Editing a minibinder against D-aminoacyl-tRNA deacylase

The target is D-aminoacyl-tRNA deacylase from Colwellia psychrerythraea.

Target sequence: MIALIQRVSQASVTVNGEIIGEIEKGLLVFLAIEPLDNEQKAKRLAERVAGYRVFNDENDKMNLNVKQAEGNILVVSQFTLAADTSSGMRPSFTTAAKPEFSNHLYQFFVTQLRDKGFDVPTGEFAADMKVALINDGPVTFTLTI

Starting binder: DPEERRVFIEVRPSGLSLVAVFEIGGRFLAEGEIPFKYLARVLAAPSPEKAVEALREIEREMQ

Computed backbone of the complex, before any changes:
Amino acid sequence: MIALIQRVSQASVTVNGEIIGEIEKGLLVFLAIEPLDNEQKAKRLAERVAGYRVFNDENDKMNLNVKQAEGNILVVSQFTLAADTSSGMRPSFTTAAKPEFSNHLYQFFVTQLRDKGFDVPTGEFAADMKVALINDGPVTFTLTI
Amino acid sequence: DPEERRVFIEVRPSGLSLVAVFEIGGRFLAEGEIPFKYLARVLAAPSPEKAVEALREIEREMQ
């Protein structure tokens, strides 16, 4: 299971010209589900995302997690993060999980973050999504379970 | 805000993700289409100029 996290001062997701999810300060998370993923991995990855120390303290050191920084988390499901590009210039989606399975684990991941006290706005699974962000840093990490 | 770094990303349900645009002071700098696995390299770039360079390097690697 893959989470691409980006520290932002603002982020939003637009579908069909309408904003369907947005945050101010926090983390923008692109989530990809892999075929061998499960709920235990989703729970573990949510713990890592929520606990990841990427926000600056008063000494300008990245010692705070998103909750300590009073930020929020916007989660966007991303099918193509799991795409295999090893076969040249064309991505292969044969390594990506099925949509129904991916949507289940995506929703379960979001529930794990909400249980930690975050609001967790989301995109729309399998939609054409326009994501806008104001980069805070840059601070960008890929977390894999 | 003239120093604000804006990024726009289009997430497509069945295809490559579009990484379109770093803006400084509301000016369009670049766009490109790359597999989403490379998005972290572009987002992690230390400046908008380095982000454009990273985008072009990825496009060359894909050829």

All structures and changes in binding described here are computed predictions, unconfirmed by measurement.

1. A44Y puts tyrosine on the binder's helix, where alanine rests against target T140. Should this variant bind worse than the starting design? Prediction: Yes, far worse. No reliable pose emerges, which suggests there is too little room for an aromatic ring. The starting binder remains the working design.

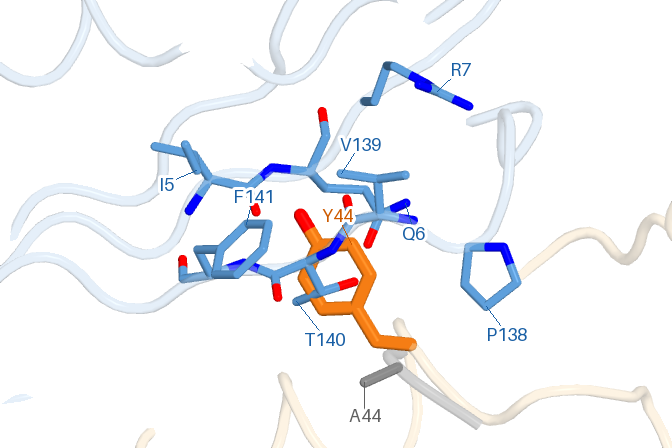
A44Y overlaid on the earlier pose, with the old side chain gray, the new one orange, and target residues including Q6, P138 and T140 blue. Only one of the repeated predictions is pictured each time, with dashes for its possible hydrogen bonds; some don't hold up in repeat predictions, and the text doesn't count them.

2. R5F replaces an arginine in the binder's first strand whose backbone hydrogen-bonds to that of target N135. Would it be worth keeping for predicted binding? Prediction: Yes, binding improves greatly, and R5F joins the working design. F5 loses that bond and only grazes target L133, I134 and N135, so the benefit may be indirect. Binder R6 gains a hydrogen bond to target Q10, and binder L43 meets target Q6. Binder E10 loses contact with target K130 and D128, possibly easing repulsion between the two acids.

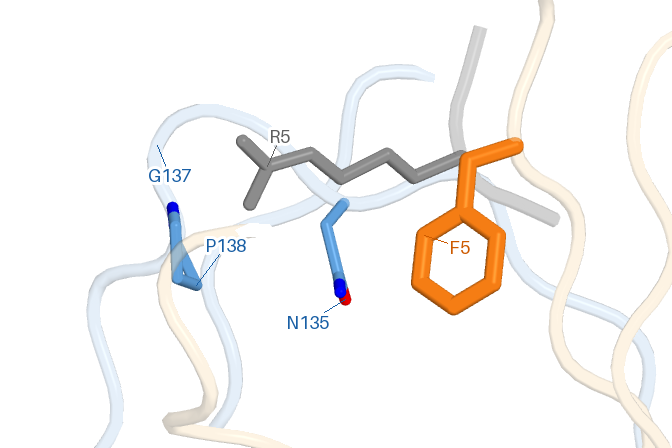
R5F beside target N135, G137 and P138.

3. E4D shortens a binder loop residue touching target I134, while I9V trims a strand residue that contacts target F30 and pairs backbones with V131. Do they sacrifice predicted binding strength? Prediction: No, strength is roughly preserved, though neither edit is adopted. V9 keeps isoleucine's contacts. D4 touches target N135 and hydrogen-bonds to the G137 backbone, and binder F5 bonds to N135. These gains may be offset by D4 approaching the target's acidic D136 and binder R6 losing its bond to Q10.

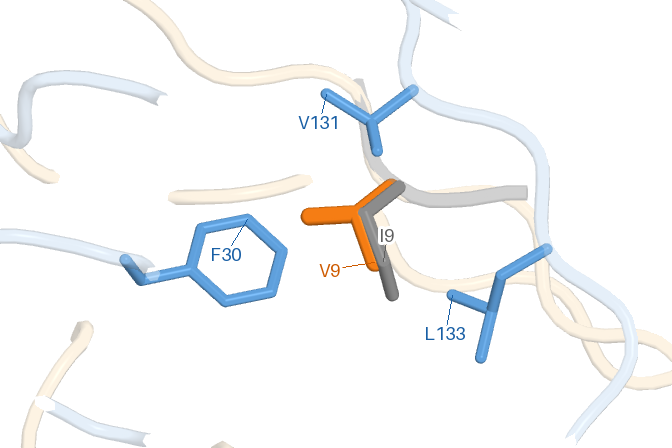
I9V with target F30, V131 and L133.

4. A44Q gives the binder a glutamine where its helix meets target T140. Should this bind worse than the working design? Prediction: Yes, much worse, so alanine stays. The binder cannot be placed with confidence. Glutamine and tyrosine differ chemically but both outsize alanine, pointing to crowding.

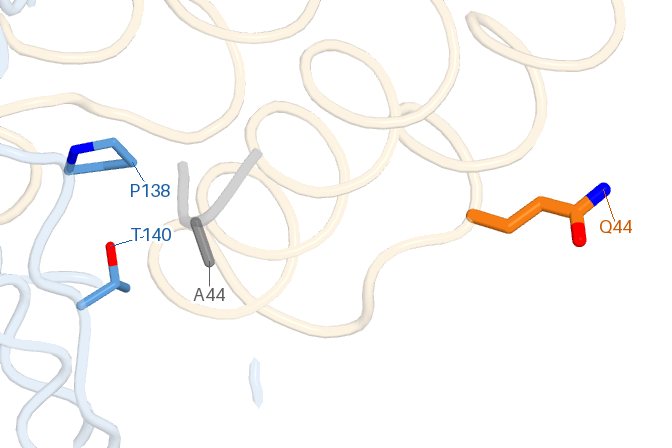
A44Q on the earlier pose, with target P138 and T140.

5. G15E adds an acidic side chain to a binder loop glycine whose backbone hydrogen-bonds to target T80. Is it expected to be worth keeping? Prediction: No, binding declines sharply. With no dependable pose, the cause is uncertain, but the loop may need glycine's small size or unusual backbone angles.

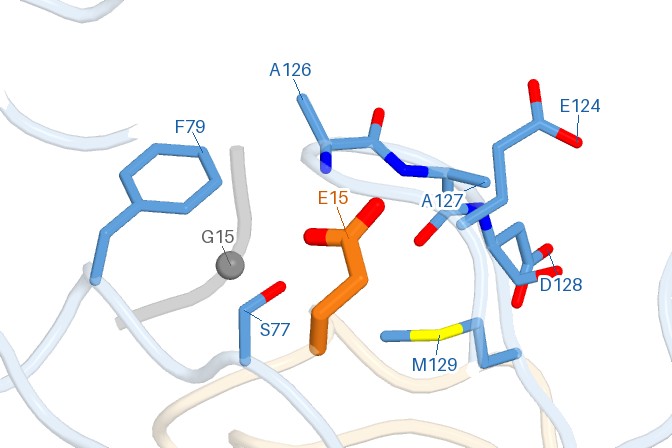
G15E on the earlier pose, with target residues including F79, A127 and D128.

6. G15N puts neutral asparagine at the same binder position, the backbone partner of target T80. Does it cost predicted binding strength? Prediction: Yes, a great deal, and glycine stays. Again no convincing complex forms, so charge alone is unlikely to explain the glutamate result. Size or loop geometry fits both.

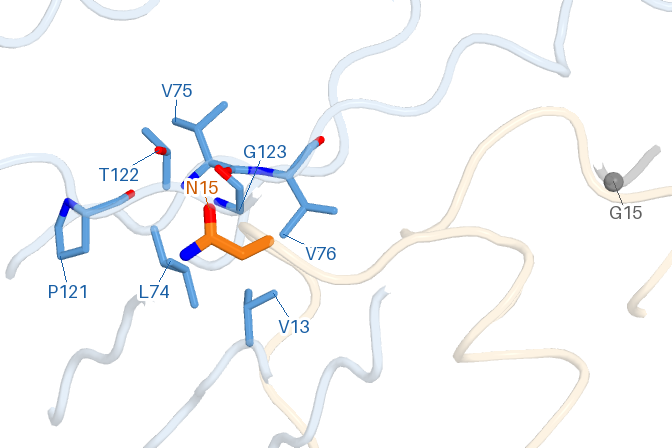
G15N on the earlier pose, with target residues including L74, V76 and T122.

7. S14T alters a binder loop serine that brushes target T80, and A44R replaces the alanine against target T140. Should the pair bind worse than the working design? Prediction: Yes, far worse, and both are dropped. There is no trustworthy pose. Arginine fits the pattern of crowding at position 44, although S14T could contribute.

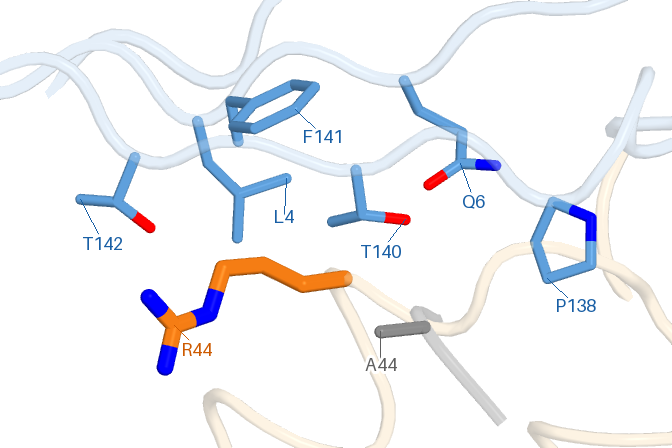
A44R on the earlier pose, with target residues including L4, T140 and T142.

8. F8W enlarges the binder's first-strand ring lying on target A132, while L18A shrinks a second-strand leucine that skims target Q78. Would they be worth adopting for predicted binding? Prediction: No, binding falls steeply. W8 still touches A132 and binder I9 gains target L133, but A18 has no stable target contact and binder L39 loses target L4. Removing leucine may loosen the binder's own packing, though the edits cannot be separated.

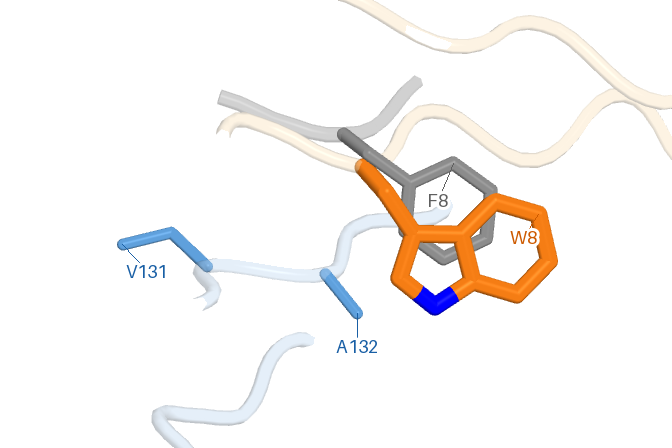
F8W beside target V131 and A132.

9. R6Q replaces the binder strand arginine that hydrogen-bonds to target Q10 and leans on I134, while A40G removes a helix methyl group touching target L4. Is predicted strength sacrificed? Prediction: Yes, severely, so neither is kept. No reliable pose is found. Glutamine may be too short to reach Q10, and glycine tends to destabilize helices, so either could be responsible.

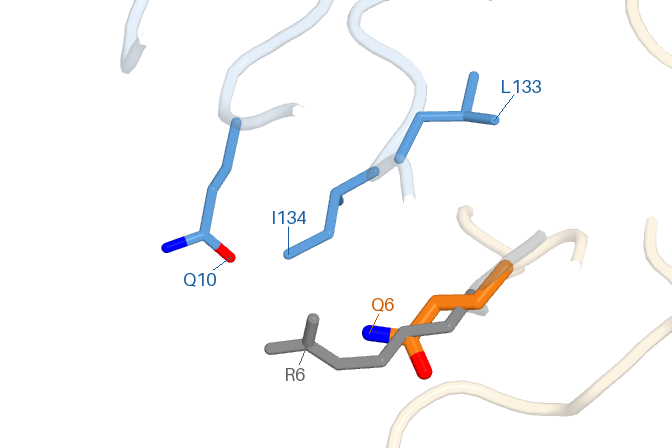
R6Q on the earlier pose, with target Q10, L133 and I134.

10. V7A trims a binder strand valine that nestles against target L133 and pairs with its backbone. L18F enlarges the leucine grazing target Q78. Should this variant bind worse than the working design? Prediction: Yes, much worse, and it is set aside. A7 retains both interactions and F18 reaches target F30 and Q78, while binder L43 loses target Q6. These contacts do not readily explain so large a drop.

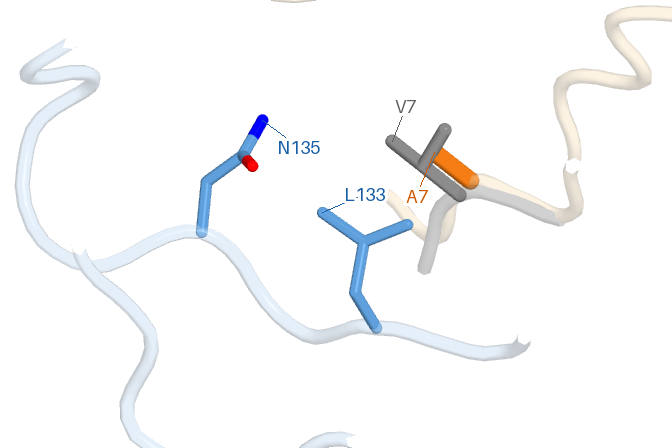
V7A with target L133 and N135.

11. P46K swaps a binder loop proline, in light contact with target P138, for lysine. Is it worth keeping for predicted binding? Prediction: Not especially; binding barely changes, and proline stays. K46 touches P138 just as lightly, and binder L43 picks up target L133. This peripheral position probably contributes little.

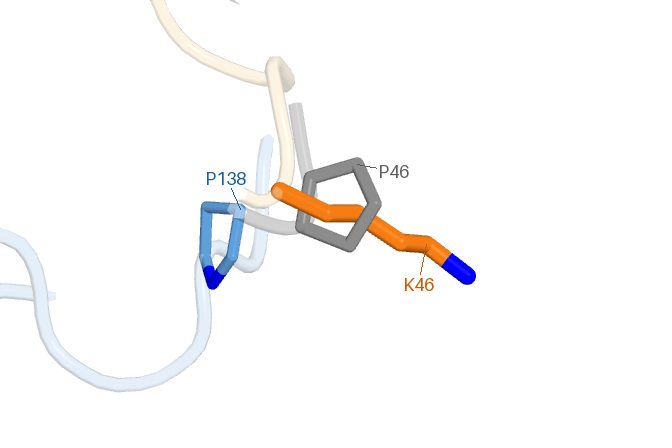
P46K beside target P138.

12. F8T removes the binder's ring from target A132, and R12K changes a loop arginine that brushes target A127 and D128. Do they sacrifice predicted strength? Prediction: Yes, heavily, and both are discarded. The complex has no dependable pose. Since lysine preserves the charge, the lost ring is the likelier cause, but this is not isolated.

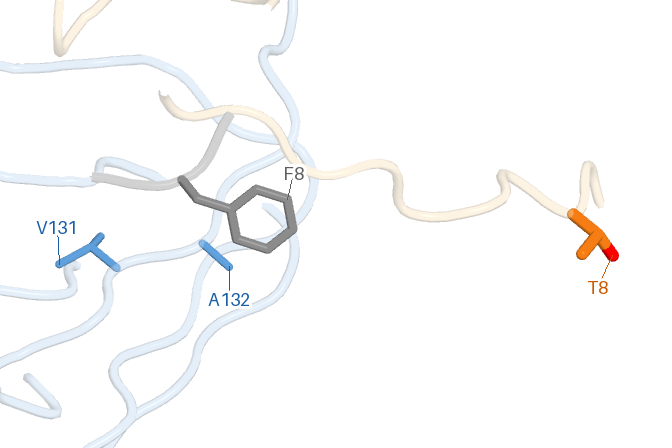
F8T on the earlier pose, with target V131 and A132.

13. A40L enlarges the binder helix alanine resting on target L4. Should it bind worse than the working design? Prediction: Yes, worse, so alanine stays. L40 contacts target T140 instead of L4, and binder L43 gains target L133. Leucine may be too bulky to sit where alanine does.

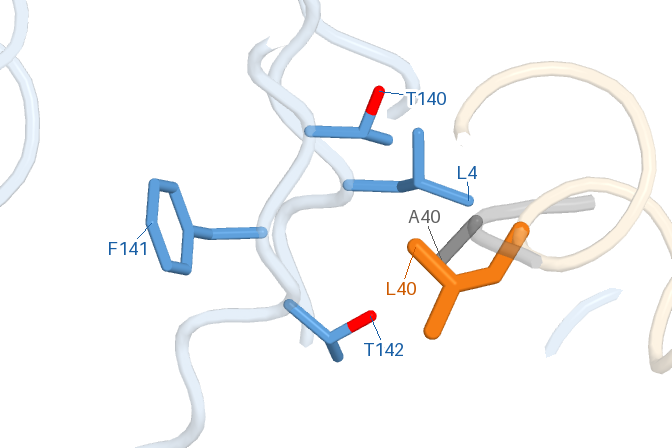
A40L with target L4, T140, F141 and T142.

14. F8E replaces the binder's ring on target A132 with an acid. V11I extends a first-strand valine that touches target M129 and pairs with its backbone. Would they be worth keeping for predicted binding? Prediction: No, binding declines greatly. No credible pose remains. Glutamate seems a poor substitute at a nonpolar contact, although this trial cannot apportion the loss.

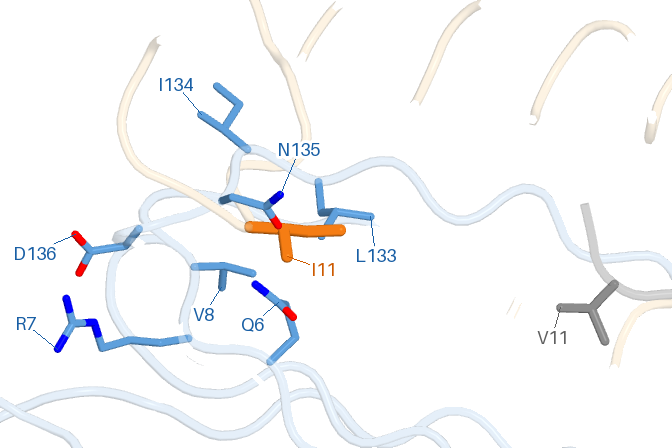
V11I on the earlier pose, with target residues including Q6, L133 and N135.

15. V11I, at the binder's contact with target M129, now comes with L16D, which replaces a loop leucine lying against target P91. Does this pair sacrifice predicted strength? Prediction: No, strength improves, and both edits enter the working design. I11 keeps the M129 interactions and reaches target F30, while binder L43 gains target L133. D16 leaves P91 and only skims target T80. Fuller hydrophobic packing is a plausible reason, though neither edit can be credited alone. The result also points toward F8E as the problem in trial 14.

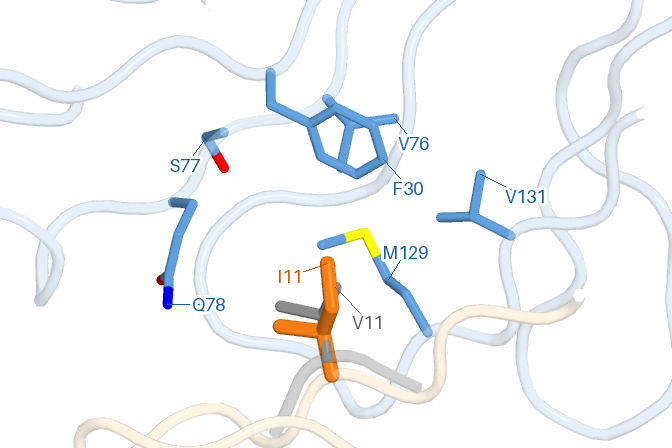
V11I with target residues including F30, V76 and M129.

16. F8T and R12K return on the updated working design, where binder F8 contacts target K130 and A132, and binder R12 grazes target A127 and D128. Should this variant bind worse? Prediction: Yes, far worse, and the pair is rejected. Once more the binder has no reliable placement, suggesting that V11I and L16D cannot compensate for what these edits remove.

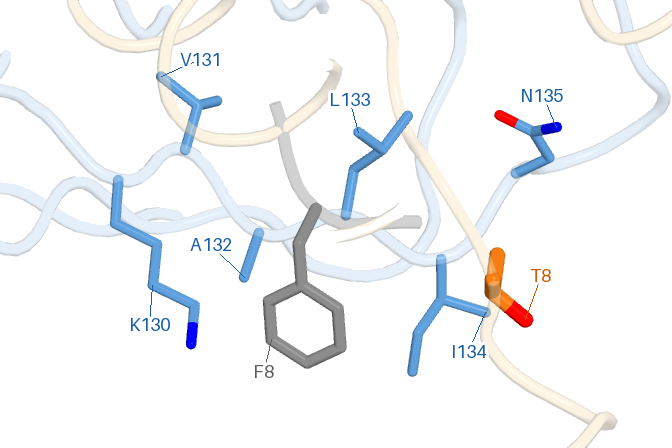
F8T on the earlier pose, with target residues including K130, V131 and A132.

The best design overall carries R5F, V11I and L16D. It is predicted to bind far better than the start, with a confidently modelled interface.

Final binder: DPEEFRVFIEIRPSGDSLVAVFEIGGRFLAEGEIPFKYLARVLAAPSPEKAVEALREIEREMQ

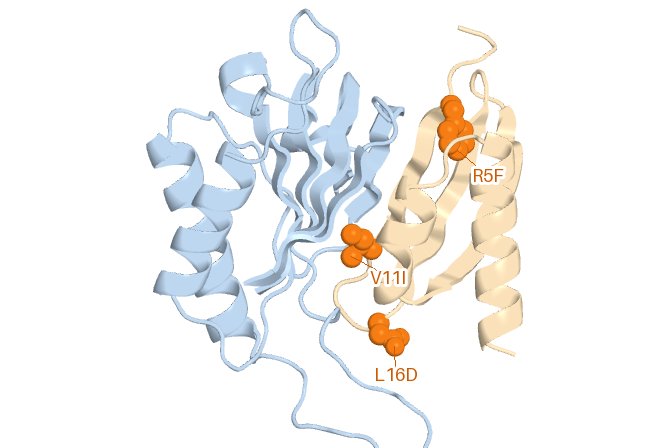
The final complex, with the target pale blue, the binder pale orange and the side chains changed from the start as orange spheres.

The predictions favor a binder strand that pairs with the target's own, with binder positions 7, 9 and 11 bonding to the backbones of target L133, V131 and M129. Branched hydrophobic side chains suit these positions, and I9 and I11 both reach target F30. Binder F8 lies over target K130 and A132, and binder R6 bonds to target Q10. Both look worth preserving, although they were only changed alongside other residues. Phenylalanine is favored over arginine at binder position 5 despite little direct contact, while I11 and D16 are supported as a pair.

On the binder's helix, the modelled interface uses large hydrophobic residues: F36 against target Q78 and L81, L39 against L4 and F30, and L43 against Q6 and L133. Beside them, the predictions favor alanine at binder positions 40 and 44, facing target L4 and T140, and glycine at loop position 15, by target T80. Avoid adding bulk at those three positions, where every larger side chain tried lowers predicted binding.